# A helical minibinder against an IS200/IS605 transposase

The starting design was a 63-residue, three-helix minibinder set against an IS200/IS605 family transposase from Phycisphaerae, possibly a single domain of it.

Target sequence: MPRNVYWELHYHFVWRTKDNSPMLAPAVEQLTHKFLVHRALQTPEAIVHAVGGIEDHVHMAVSLPPTVQLAEWVGDLKGATSHHINHGPSGPGALAWQTGYGVVSFGKRDLPWVVEYVRNQREHHAAGRVQDRLERITQMEVSPPEGEPC

Starting design: SLSYVARLLSVEELKQNVAKALARWREGEESGEFSPEAVERFRAKYLHVKRMLEEREAEEAAQ

The binder's first helix lay across a target helix, at His33 to Val37, and the neighbouring strand. Its second helix met the target's Lys34 and Leu41, while the following loop and third helix reached the target's N-terminal loop and residues 43 to 48. All structures here were computed, and every verdict on binding came from a predicted interface score rather than an experiment. Each candidate was built on and compared with the incumbent, the best design so far.

## The first helix and its adjoining loop

Y4F removed the hydroxyl from the binder's Tyr4, which hydrogen-bonded to the target's His33 and packed against His33 and Val51. The candidate came out behind in the prediction. Phe4 touched the target's Val51 and Arg119 but lost His33, suggesting that the hydroxyl helped position the ring.

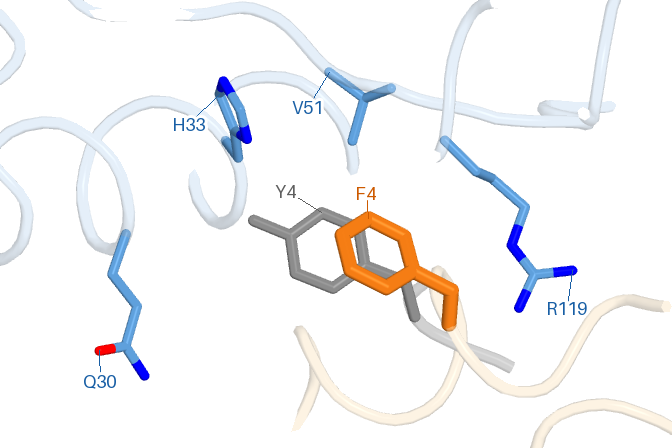
Y4F beside target His33, Val51 and Arg119, with the old side chain gray, the new one orange and target residues blue. Here and below, any dashes link polar atoms that lie close in one sampled model; the text goes by what most predictions agree on, which may be fewer bonds.

Y4M and L8W together replaced that tyrosine and the binder's Leu8, which rested on the target's His33 and Lys34 and made a backbone hydrogen bond to Lys34. The pair was predicted to be very harmful. No reliable pose emerged; the missing hydroxyl, the bulky tryptophan or both could have been responsible.

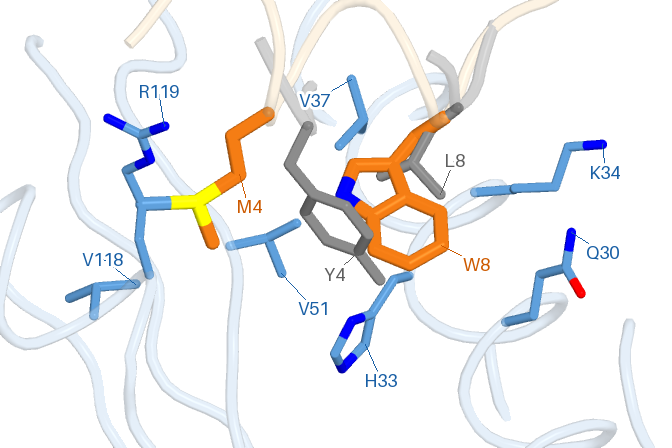
Y4M and L8W near target His33, Lys34, Val37 and Val51.

L9H and R41V changed the binder's Leu9, packed against target Val37 and His38, and its Arg41, which lay on target Trp7 and hydrogen-bonded to the backbone of target Val5. This candidate was far inferior by the score. The binder adopted a different pose, with His9 hydrogen-bonding to the target's Glu29 and Arg122 and Val41 finding no steady partner. Disturbing both sites may have undone the original fit.

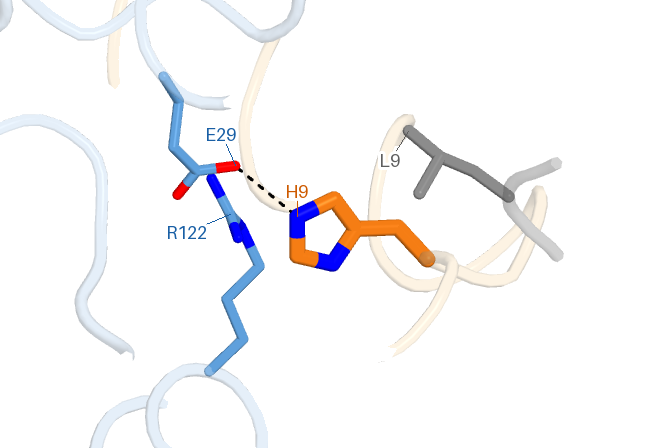
L9H with target Glu29 and Arg122, the old binder laid onto the new pose.

L8K put a positive charge where the binder's leucine met target His33 and Lys34. The prediction placed it far behind. Its placement was uncertain, but a lysine would plausibly pay for both partial burial and proximity to another positive charge.

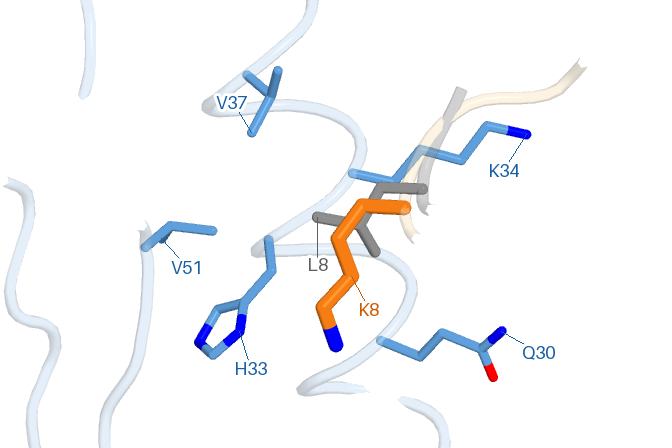
L8K near target His33, Lys34 and Val37.

## The target's strand and helix face

H48R replaced the binder's His48, which packed on target Ile47 and hydrogen-bonded to the backbone of target Val48. It proved far inferior by the score and gave no dependable pose. Arginine can donate hydrogen bonds, but was perhaps too long to make this one.

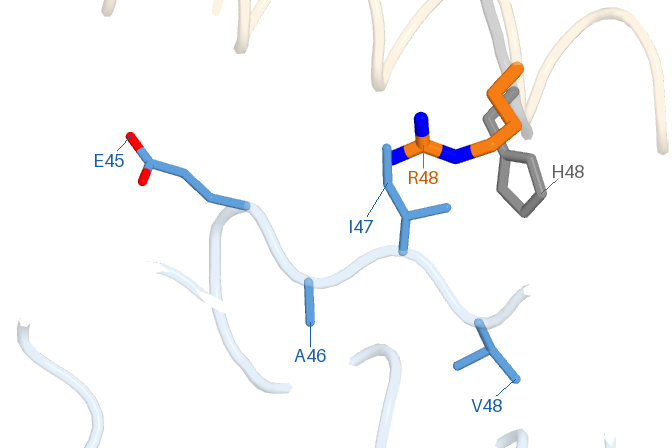
H48R near target Ile47 and Val48, the variant laid onto the earlier design's pose.

L8M offered a flexible, unbranched side chain in place of the binder's leucine against target His33 and Lys34. The candidate came out far behind in the prediction, without a trustworthy pose. Hydrophobicity alone was apparently insufficient, pointing to leucine's shape.

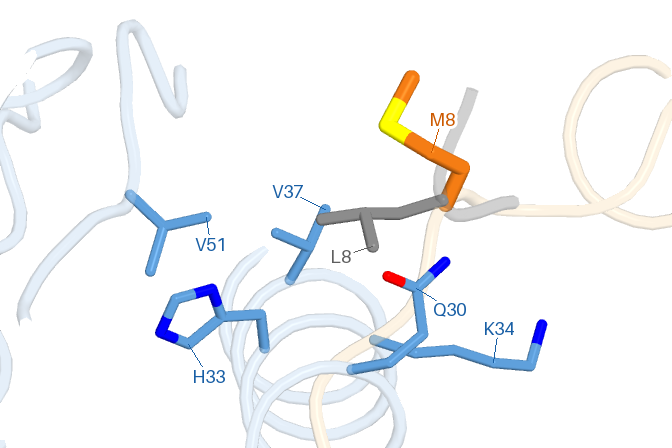
L8M near target His33, Lys34 and Val37, the variant laid onto the earlier design's pose.

H48F exchanged the binder's imidazole, beside target Ile47 and Val48, for a nonpolar ring. This edit was predicted to be very harmful, and the binder could not be placed confidently. Taken with the arginine result, this suggested a need for both a compact ring and a hydrogen bond.

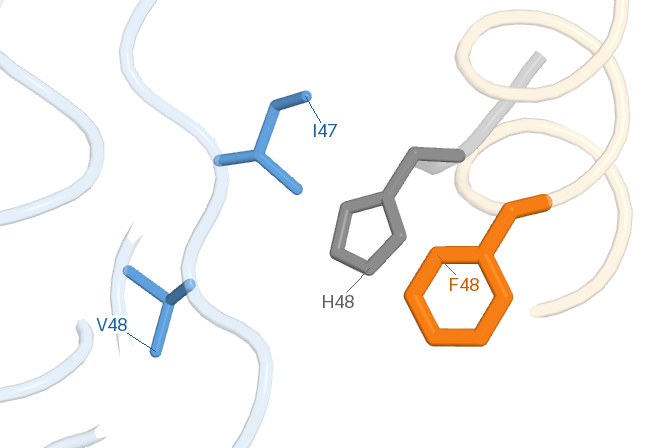
H48F beside target Ile47 and Val48.

K45F removed the binder's Lys45, which hydrogen-bonded to the backbone of target Thr43 and Ala46 and packed on Ala46. By the score it fell far below the incumbent. No convincing pose was found, possibly because phenylalanine could not satisfy the backbone carbonyls as lysine's amino group had.

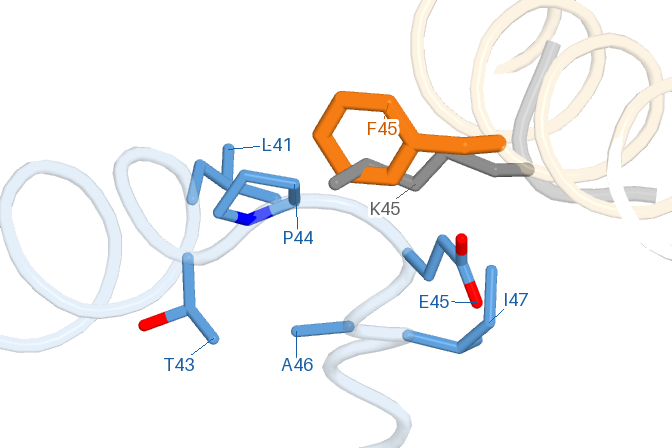
K45F near target Thr43, Glu45 and Ala46.

L8Y placed an aromatic ring at the binder's contact with target His33 and Lys34. It came out behind in the prediction. Tyr8 kept that packing and added target Val37 and Val51, but the binder's Tyr4 lost its hydrogen bond to His33 and its packing on Val51. The larger side chain probably crowded its neighbour.

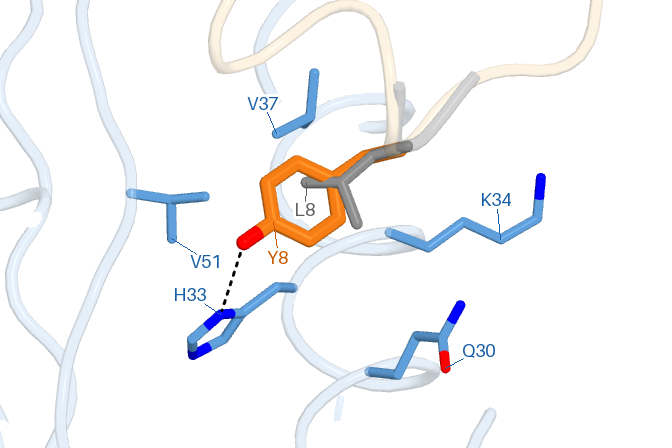
Y8 of the L8Y edit among target His33, Lys34, Val37 and Val51.

## Around the target's Leu41 and Val37

N17L changed the binder's Asn17, in the second helix, which packed against target Leu41. The candidate was far superior by the score and became the incumbent. Leu17 kept the same partner, and the binder's Met52 now packed on Leu41 too. Replacing a polar amide with hydrocarbon likely completed a hydrophobic patch, and leucine also suits a helix better than asparagine does.

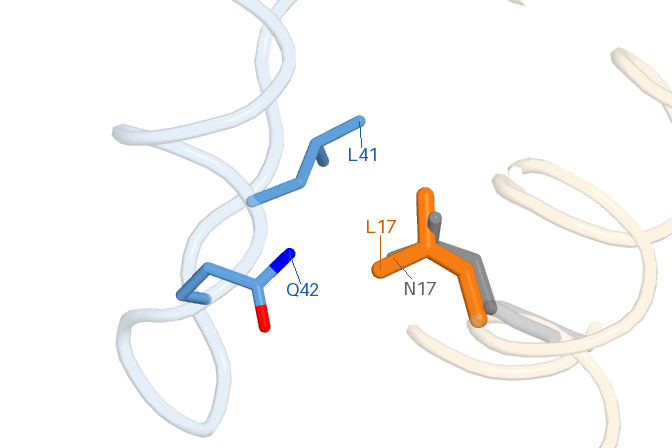
N17L beside target Leu41 and Gln42.

V5N made the binder's Val5 polar where it sat against target Val37 and Ala50. The edit was predicted to be harmful. Asn5 only grazed the target's His49, Ala50 and Val51, so the amide seemed a poor filler for this nonpolar spot.

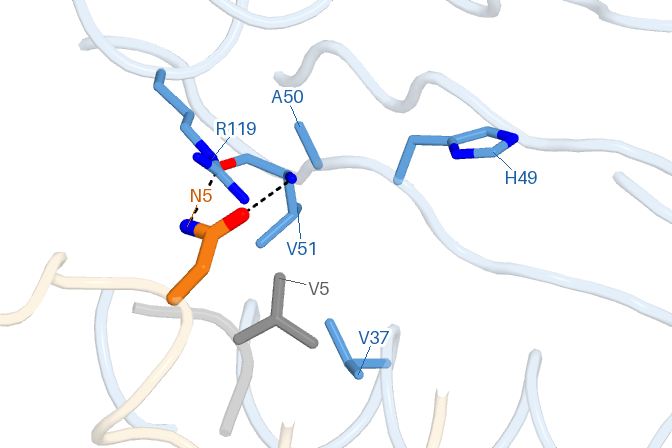
V5N near target Val37, His49, Ala50 and Val51.

## The target's N-terminal loop and the surrounding contacts

S1D and E37D altered the binder's Ser1, which brushed target His49, and its Glu37, by then only lightly touching target Tyr6. Together they came out ahead in the prediction, and both were carried forward. Asp1 formed a salt bridge and a backbone hydrogen bond with target Arg119, Asp37 packed on Tyr6, and the binder's Ala38 gained packing on target Arg3. Charge pairing or a closer fit could explain the gain, but neither edit was tested alone.

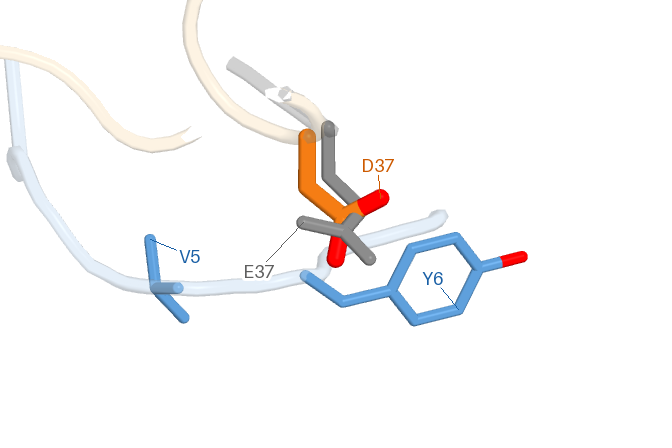
E37D beside target Val5 and Tyr6.

L9I and R41F replaced the binder's Leu9, against target Val37 and His38, and its Arg41, now packing on target Trp7 and hydrogen-bonding to that residue's backbone. The result was inferior by the score. Ile9 kept only Val37, while Phe41 packed on target Met1, Tyr6 and Trp7 without the hydrogen bond. The binder's Val5 gained target Val48, but its Leu8 and Glu13 lost their polar bonds to target Lys34, and its Ala38 left target Arg3. The added packing apparently did not repay these losses.

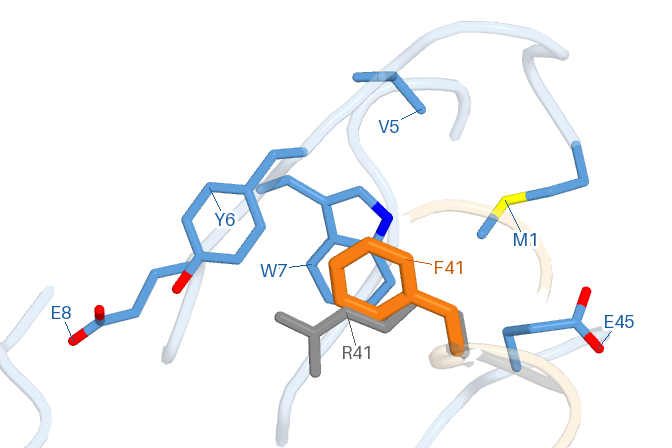
R41F with target Met1, Tyr6 and Trp7.

L9Q and E13Q put glutamines at the binder's Leu9, on target Val37 and His38, and Glu13, which touched His38 and formed a salt bridge with target Lys34. The prediction put this candidate behind. Gln9 kept the packing and hydrogen-bonded to Lys34's backbone, but neutral Gln13 retained only His38. The binder's Leu8 also lost its backbone bond, and its Ala38 lost target Arg3. The missing charge pair was one plausible cause, though the edits were not separated.

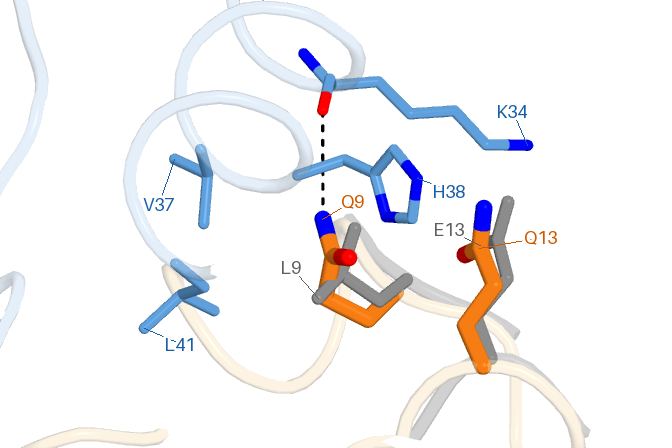
L9Q and E13Q with target Lys34, Val37 and His38.

E33R reversed the charge of the binder's Glu33, a loop residue salt-bridged to target Arg3. It was predicted to be harmless, finishing about level, and was not kept. Arg33 made only marginal contact with Arg3, so the bridge probably contributed little, as is common for exposed ion pairs.

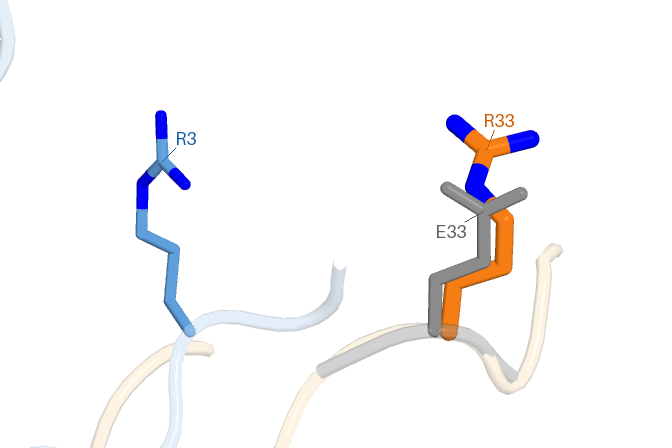
E33R beside target Arg3.

V5N was tried on the updated incumbent, where the binder's valine still packed on target Val37 and Ala50. It was again inferior by the score. Asn5 hydrogen-bonded to the backbone of target Val48, but the binder's Leu9 lost target Val37 and its Ala38 lost target Arg3. A new polar bond seemed not to compensate for lost packing.

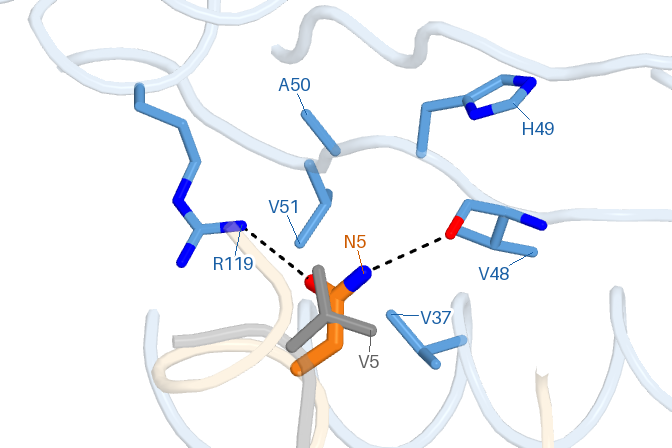
V5N near target Val37, Val48 and Ala50.

E55I changed the binder's Glu55, a third-helix residue with no steady target contact. The edit was predicted to be helpful and was kept. Ile55 had no steady contact either, so the contacts did not explain the gain.

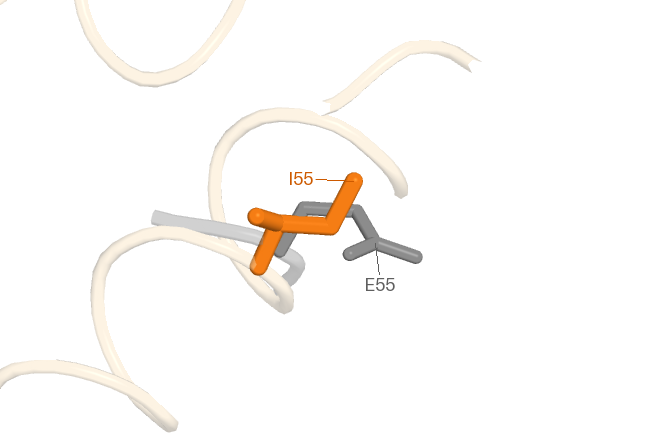
E55I, with no target residue close enough to be drawn.

## The whole interface

The best design carried S1D, N17L, E37D and E55I, and came out far ahead of the start in the prediction.

Final design: DLSYVARLLSVEELKQLVAKALARWREGEESGEFSPDAVERFRAKYLHVKRMLEIREAEEAAQ

Its modelled interface was confident and included a salt bridge from the binder's Arg24 to target Glu45. The binder's Asp1 pairing with target Arg119 was no longer among its contacts.

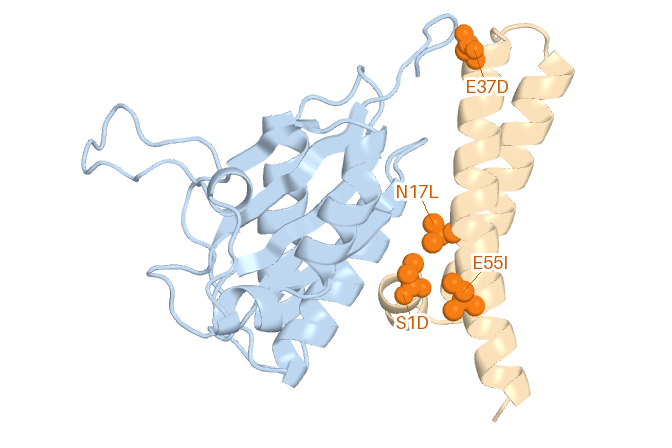
The final complex, with the target pale blue, the binder pale orange and side chains differing from the start as orange spheres.

The predictions favored nonpolar cover for the target's helix face: binder Leu17 on target Leu41, binder Val5 on target Val37 and Ala50, and leucine specifically at binder position 8. They also favored well-placed polar groups, with binder Tyr4 reaching target His33 and binder Lys45 and His48 bonding to target backbone. The case for keeping the binder's Leu9, Glu13 and Arg41 was less certain, resting on paired edits, while its position 33 tolerated charge reversal. The changes to avoid, by these predictions, were a polar residue at binder position 5, extra bulk or charge at position 8, and nonpolar rings in place of side chains that hydrogen-bonded to the target.